User: How does an antibody grip a surface where charged side chains and glycine-rich loops sit beside exposed hydrophobic residues? The site belongs to an AsmA-like C-terminal domain-containing protein from Reyranella, and the binder is an Fv.

Target sequence: MRGTGRLAGSDGQAFGPADYDVDGYLMNTGRVVASGELRMPAEALTLAFGRNDLRLFTEDLGVLTVRFSGKRQNPNEEAAHIDVTEGLPPAKKWRH

Starting design: VH: EVQLVESGGGLVQPGGSLRLSCAASGLHTQQEHDRWVRQAPGKGLEWVSLISQLDKTYYADSVKGRFIISRHNSKNILYLQMNSLRAEDTAVYFCARYDDDTQKTVWGQGTAVTVSA VL: DIQLTQSPSFLSASVGDRVTITCRASQGIDIDLAWYQQKPGRAPKLLIYAARILASGVPSRFSGSGSGTVFTLTISSLQPEDFATYYCQQLYKPPYTFGQGTKLEIK

Backbone model:
């Protein structure tokens, strides 16, 4: 699943535009989760990194709850690994 | 009960300096974003400065080069060093800190700064 | 810097009224707009973020809409506790400016 969105925290702080590329998984519990990559300007990633209240406002998938899932060692990187924990559509609607 | 308490405000002459502090009471402050917002008497809110979890700093144009936001991680205190103060810096200064544990922004009560001859 | 202009700057209304406050940005800011309520002597309180998302604990009579350059805050049925000053803030790029405010008073 690839697309674009805007990243913000639940306190109102916005982090700007982002490109996502995530793979979805259907859990045994029936829950849908995803993991992959978020691409943003390096300064925007530095501002957002480590927050646990992030929302990605997408054009195609609605509002996703996301978390960064790695360490940020290089502040000049424009990509970071994310997990999508809520907001994904049912698995039958995913594009391959 | 979680509270933020600002201190260090007062009366100062133009060109002087003040250091504002914002301390947490009952809050663990491994916060990702801390900020200062000010409000001149009878006026609206003005964003002043922000410091990120990775210590990246941002400033309003009106204070850039004169104000320095910082924090002391082990003491859990947010600072605003205000140098070369001007009459237009007269305001109530609020700190606001995002608490990741509760996912809420906590605001202080404000501290008054008056810059007058 | 991005300037935000609120209209009206002052609004007189009665309990039970529906009110709308507008915020206009000097350039496009997508959905990166928040609304705050402030009472005298108090810190601001977040009402709406991302133009339309209700903040936790905020009554459903508050709503937000808009994108790009024009945004609205609506209160569907005023309550006595809603008489306050309201601010928009853009979160699109630093400096994260506020509008000049809208003072909402009882008629």
């Amino acid at each position: 699943m690839r697309g674009t969105g805007r990243l913000a925290g639940s306190d109102g702080q916005a982090f700007g535009p982002a490109d996502y590329d995530v793979d979805g998984y259907l859990m045994n519990t029936g829950r849908v989760v995803a993991s992959g990559e978020l691409r943003m300007p390096a300064e925007a990633l530095t501002l957002a990194f480590g927050r646990n209240d992030l929302r990605l406002f997408t054009e195609d998938l609605g509002v996703l709850t996301v978390r960064f899932s790695g360490k940020r060692q290089n502040p000049n990187e424009e990509a970071a690994h994310i997990d999508v924990t809520e907001g994904l559509p049912p698995a039958k609607k995913w594009r391959h | 009960e979680v509270q933020l308490v600002e201190s260090g405000g007062g009366l100062v002459q133009p060109g002087g300096s003040l250091r504002l502090s914002c301390a947490a009471s009952g809050l663990h402050t491994q916060q990702e974003h801390d900020r200062w917002v000010r409000q001149a008497p009878g006026k609206g809110l003005e964003w002043v400065s922000l410091i990120s979890q990775l210590d990246k700093t941002y400033y309003a144009d009106s204070v850039k080069g004169r104000f320095i936001i910082s924090r002391h991680n082990s003491k859990n205190i947010l600072y605003l060093q205000m140098n070369s103060l001007r009459a237009e810096d007269t305001a109530v200064y609020f700190c606001a800190r995002y608490d990741d544990d509760t996912q809420k922004t906590v605001w202080g009560q404000g501290t008054a700064v008056t810059v007058s001859a | 810097d991005i300037q935000l202009t609120q209209s009206p700057s002052f609004l007189s209304a009665s309990v039970g009224d529906r009110v709308t406050i507008t915020c206009r940005a000097s350039q496009g800011i997508d959905i990166d707009l928040a609304w705050y309520q402030q009472k005298p002597g108090r810190a601001p309180k977040l009402l709406i973020y991302a133009a339309r998302i209700l903040a936790s604990g905020v009554p459903s009579r508050f709503s937000g809409s808009g994108s790009g350059t024009v945004f609205t805050l609506t209160i569907s049925s005023l309550q006595p506790e809603d008489f306050a000053t309201y601010y928009c803030q853009q979160l699109y790029k630093p400096p994260y400016t506020f509008g000049q405010g809208t003072k909402l008073e009882i008629k």

Reply: It has to pair the charges, satisfy the loops' polar groups and cover the hydrophobic spots, all in one pose. Every structure and outcome here is computed, not measured. Numbering is sequential along each chain; HC and LC mark the binder's heavy and light chains, and residues without either tag are the target's. Each trial is compared with the baseline, the best design so far.

User: What happens in the first trial, with HC L to I at position 50 and Q to H at 103, plus LC R to L at 52 and L to H at 91?

Reply: The calculation strongly disfavors it and finds no reliable pose. HC L50 and LC R52 only graze the target, but HC Q103 hydrogen-bonds to the N52 backbone, and LC L91 rests against Q13 and A14. Histidine may fit either spot poorly, though no change is isolated.

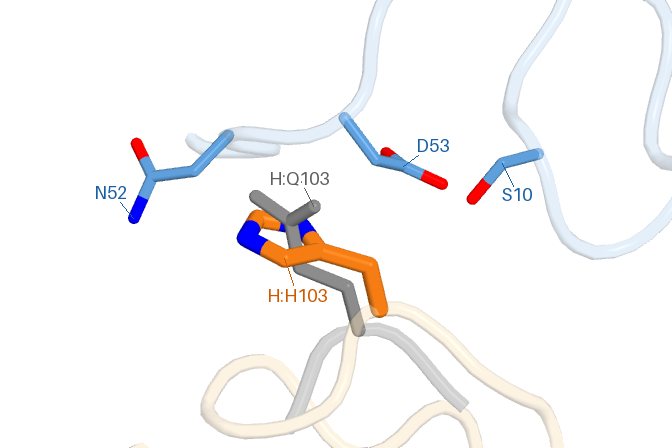
HC Q to H at position 103 near target S10, N52 and D53, with the old side chain gray, the new one orange and target residues blue. Throughout, dashed lines are the polar contacts of just the one model drawn; some don't hold up in repeat predictions, and the text doesn't count them.

User: What about HC H to K at position 33, S to F at 52 and Y to H at 98, with LC Y to N at 49?

Reply: The modelled interface deteriorates sharply, leaving the binder's placement uncertain. In the baseline, HC H33 hydrogen-bonds to R51 and the L47 backbone, HC S52 touches L47, HC Y98 bonds to D53, and LC Y49 covers S10 and G12. Lysine beside R51 could be repelled, but any of these changes might contribute.

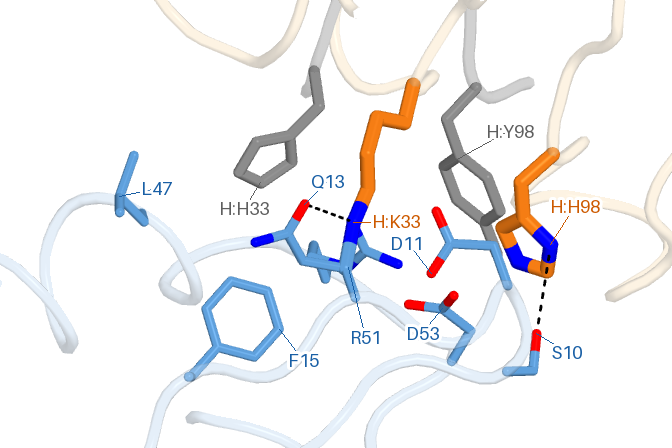
HC H to K at position 33 and Y to H at 98, with target D11, L47, R51 and D53.

User: And HC K to S at position 56, with LC D to N at both 30 and 32 and I to P at 53?

Reply: This design underperforms badly in silico, with no dependable pose. Both LC aspartates form salt bridges with R6, which neutral asparagine cannot do. Proline may also distort the loop where LC I53 meets F57, while HC K56 has little contact to lose.

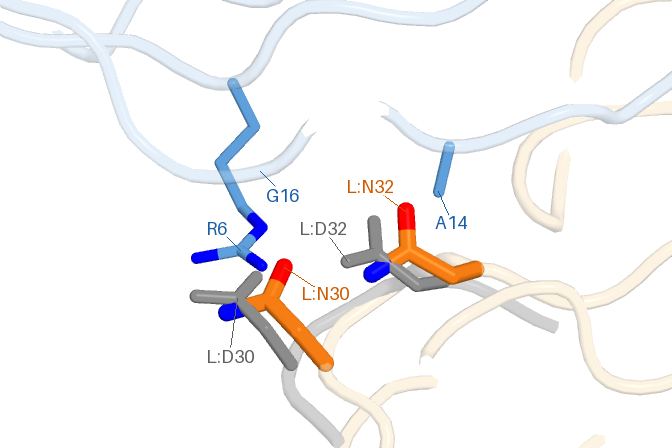
LC D to N at positions 30 and 32, with target R6, A14 and G16.

User: What does LC I to F at position 31 do alone?

Reply: The modelled interaction gets weaker. LC I31 lies against F57, and with phenylalanine the pose becomes uncertain. The larger, rigid ring may simply not fit there.

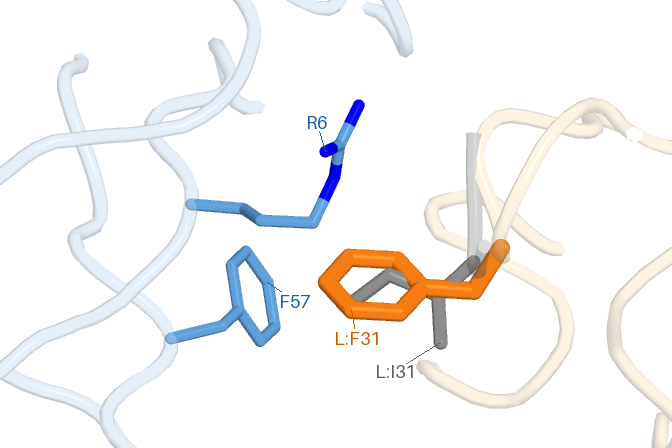
LC I to F at position 31, with target R6 and F57.

User: How about HC E to Y at position 32 and T to K at 105, with LC I to L at 31 and R to F at 52?

Reply: The set is heavily disfavored by the calculation, and no convincing arrangement emerges. HC E32 hydrogen-bonds to the R51 backbone, and tyrosine removes a negative charge near that arginine. The F57 contact of LC I31 is also at stake, whereas the other two positions are peripheral. Their effects cannot be separated.

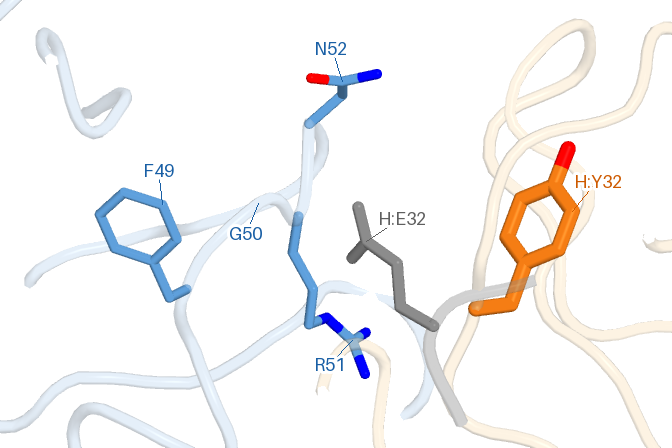
HC E to Y at position 32, with target G50, R51 and N52.

User: And LC D to G at position 32 by itself?

Reply: The modelled interaction gets much weaker, and the pose is unresolved. Glycine has no side chain to pair with R6 or touch A14, and it may loosen the loop. LC D30 apparently cannot compensate.

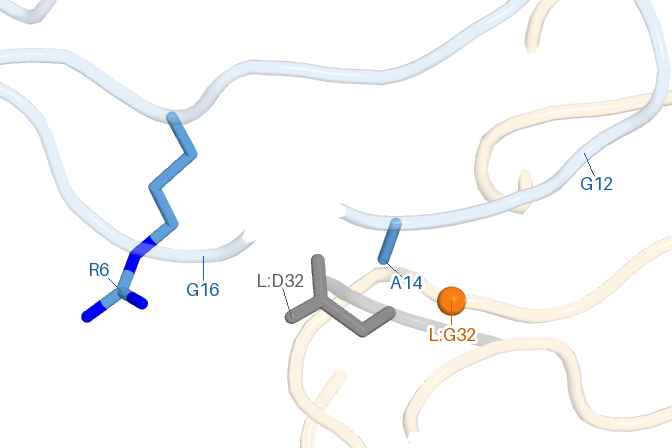
LC D to G at position 32, with target R6 and A14.

User: What comes of LC Y to W at position 96?

Reply: It outperforms the baseline in silico and is carried forward. Tyrosine hydrogen-bonds to Q13, whereas tryptophan leaves Q13 and leans on L47. HC Q53 gains contact with R51, including a bond to its backbone, while HC Y58 loses its bond to E43. Covering the leucine and the gain at R51 plausibly outweigh the losses.

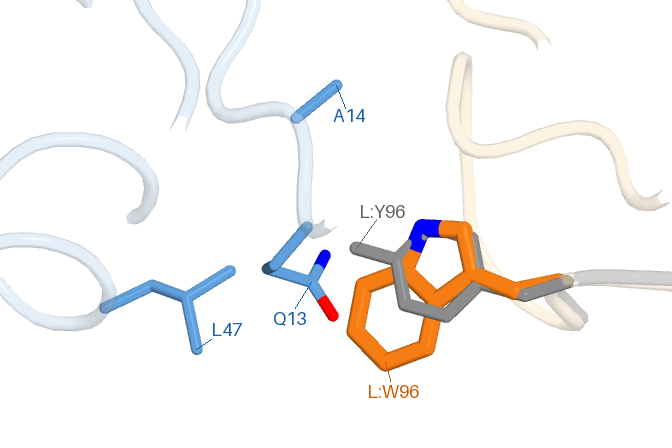
LC Y to W at position 96, with target Q13, A14 and L47.

User: Then LC L to I at position 91?

Reply: The modelled interface deteriorates. Leucine now touches G12, Q13 and A14; isoleucine gives up G12, although LC Y49 picks up G9. Branching closer to the backbone may match this loop less well.

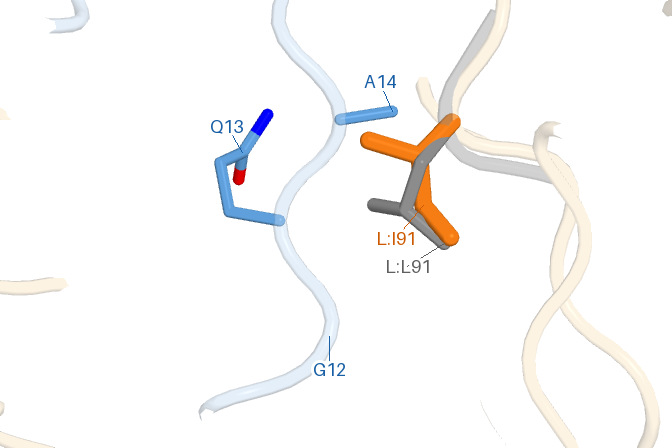
LC L to I at position 91, with target G12, Q13 and A14.

User: What about LC Y to N at position 49 on its own?

Reply: It underperforms by a wide margin in silico, and the binder has no well-defined position. This framework tyrosine lies over S10 and G12. Glycine leaves the target backbone exposed, which probably suits a broad ring better than a short amide.

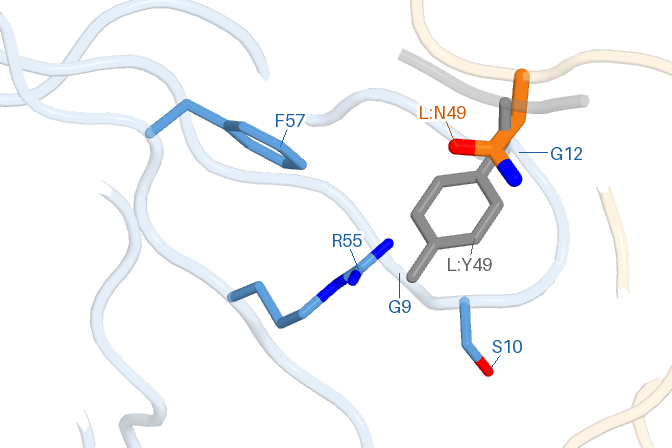
LC Y to N at position 49, with target S10, G12 and F57.

User: How does HC D to S at position 100 fare?

Reply: The modelled interaction gets much stronger, and this becomes the baseline. Aspartate only touches N52 in the preceding design, while serine hydrogen-bonds to it through the binder backbone. HC Y98 also gains a bond to N52, and HC T105 one to D11. A smaller, neutral residue may let the loop settle against a patch that includes the acidic D53.

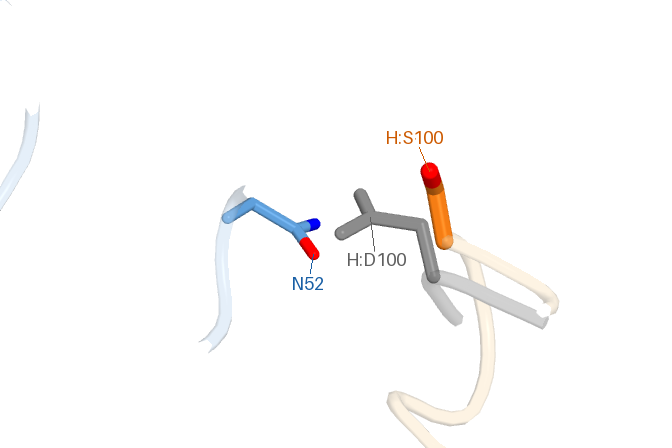
HC D to S at position 100, with target N52.

User: And HC Q to N at position 103?

Reply: The calculation disfavors it strongly. Glutamine touches N52 and bonds to its backbone; asparagine, one carbon shorter, keeps the S10 and D53 contacts but loses N52. HC Y98 shifts its bond to the N52 backbone, HC Q53 loses one to G50, and LC Y49 gains one to R55. Reach seems to matter, since the amide is unchanged.

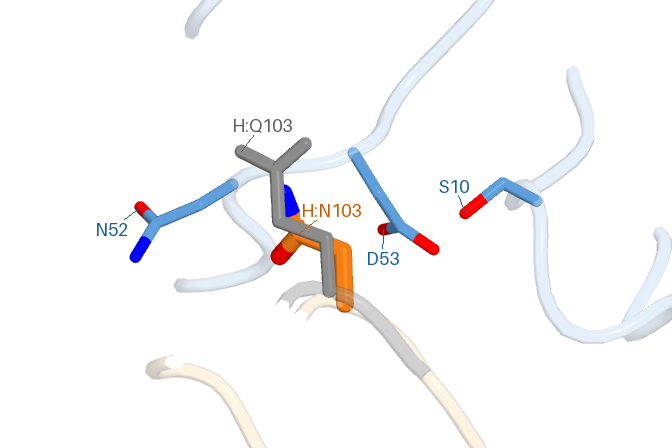
HC Q to N at position 103, with target S10, N52 and D53.

User: What about LC Y to V at position 49?

Reply: The modelled interface deteriorates greatly. Valine keeps G12 but trades S10 for D11, putting a nonpolar group beside a charged residue. As with asparagine, a small side chain seems unable to replace the ring.

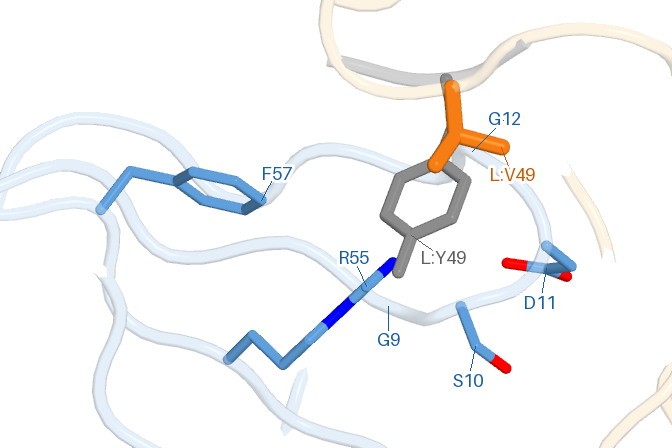
LC Y to V at position 49, with target S10, D11 and G12.

User: Suppose HC has R to Y at position 35 and K to N at 56, while LC has Y to N at 49 and R to M at 52?

Reply: That falls far below the baseline in silico, without a trustworthy pose. The salt bridge from HC R35 to D11 is no longer possible, though its like-charge proximity to R51 goes too. HC K56 touches T46, and LC R52 is marginal. Since the LC 49 change is very damaging alone, little can be inferred about the others.

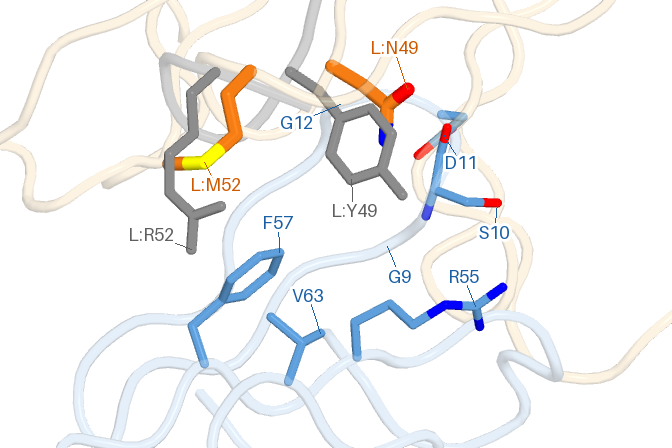
LC Y to N at position 49 and R to M at 52, overlaid on the earlier design's pose near target S10, G12, F57 and V63.

User: And LC W to L at position 96?

Reply: The modelled interaction weakens drastically, and the prediction cannot settle on a pose. Tryptophan covers L47, and leucine is hydrophobic too, yet both residues that support a pose here are aromatic. Ring size or shape probably counts.

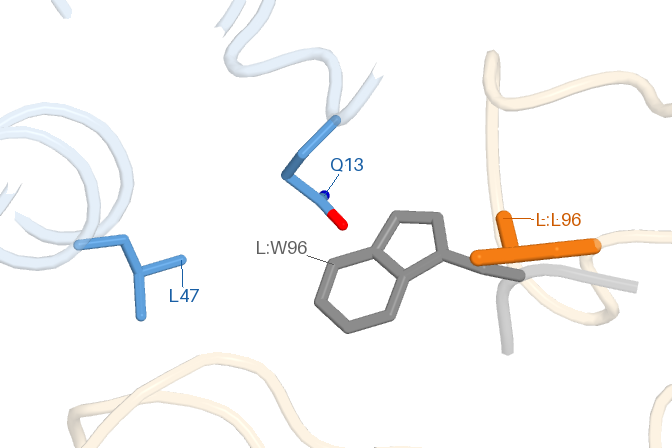
LC W to L at position 96, with target Q13 and L47.

User: What follows from HC H to L at position 33 and S to G at 52, with LC Y to Q at 49 and A to M at 50?

Reply: The combination is strongly disfavored by the calculation. HC L33 cannot make histidine's bonds to R51 and the L47 backbone, and HC G52 scarcely reaches L47. HC Q53 loses G50 and HC L54 loses F49. There are gains: LC Q49 bonds to R55 and the G9 backbone, LC M50 adds A8, HC Q53 bonds to the F49 backbone, and HC Y58 recovers E43. The losses may outweigh them, but the contacts do not single out a cause.

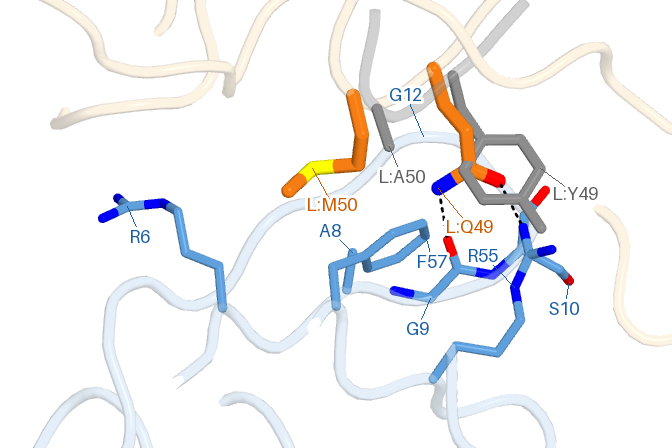
LC Y to Q at position 49 and A to M at 50, with target A8, G9, R55 and F57.

User: And HC K to N at position 56 and Y to L at 58, with LC I to W at 53 and W to Y at 96?

Reply: The modelled interface improves, and all four changes are kept. Where LC I53 touches only F57, tryptophan spans R55, F57 and V63. LC Y96 leaves L47 and restores the bond to Q13, while HC N56 and HC L58 retain the T46 and L47 contacts. LC Y49 spreads onto A8 and G9, and HC R35 sits more closely against D11 and clear of R51. HC H33 loses its bond to the L47 backbone, and HC Q103 its bond to S10. The wider coverage by LC W53 is a plausible contributor, but no change earns the credit alone.

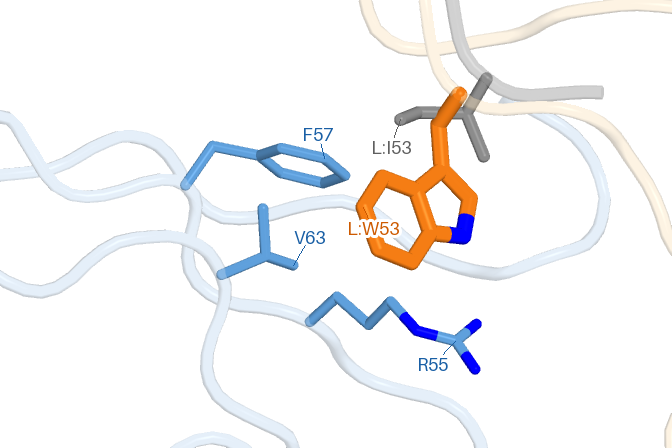
LC I to W at position 53, with target R55, F57 and V63.

User: Which design is best overall, and what does this target want?

Reply: The design from that last trial far outperforms the start in silico, with a confidently predicted interface. It carries HC N56, L58 and S100 and LC W53, with LC 96 back at tyrosine.

Final design: VH: EVQLVESGGGLVQPGGSLRLSCAASGLHTQQEHDRWVRQAPGKGLEWVSLISQLDNTLYADSVKGRFIISRHNSKNILYLQMNSLRAEDTAVYFCARYDSDTQKTVWGQGTAVTVSA VL: DIQLTQSPSFLSASVGDRVTITCRASQGIDIDLAWYQQKPGRAPKLLIYAARWLASGVPSRFSGSGSGTVFTLTISSLQPEDFATYYCQQLYKPPYTFGQGTKLEIK

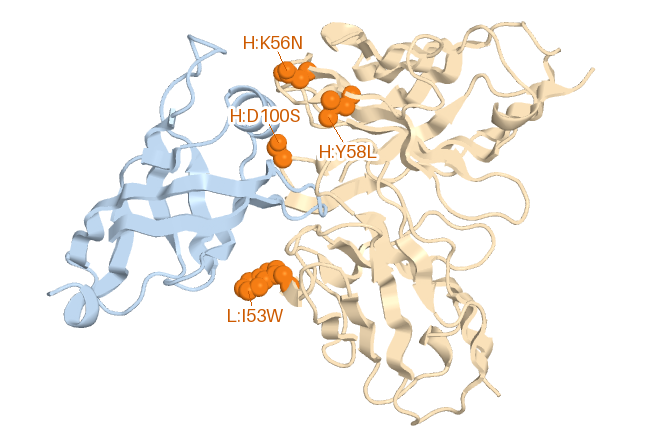
The final complex, with the target pale blue, the binder pale orange and side chains that differ from the start as orange spheres.

The predictions favor an acid at LC 32 facing R6, tyrosine at LC 49 over the loop around S10 and G12, leucine at LC 91 against Q13 and A14, isoleucine over phenylalanine at LC 31, and an aromatic ring at LC 96. Near N52, they favor small, neutral serine at HC 100 and the reach of glutamine at HC 103.

Other contacts are supported only by grouped changes: LC D30 with R6, HC R35 with D11, HC H33 with R51, HC Y98 with N52 and D53, HC L58 with L47, and LC W53 across the F57 patch. The predictions argue against removing the acid at LC 32, shrinking the rings at LC 49 and 96, or shortening HC 103, and they warn that even conservative swaps can be costly on this surface.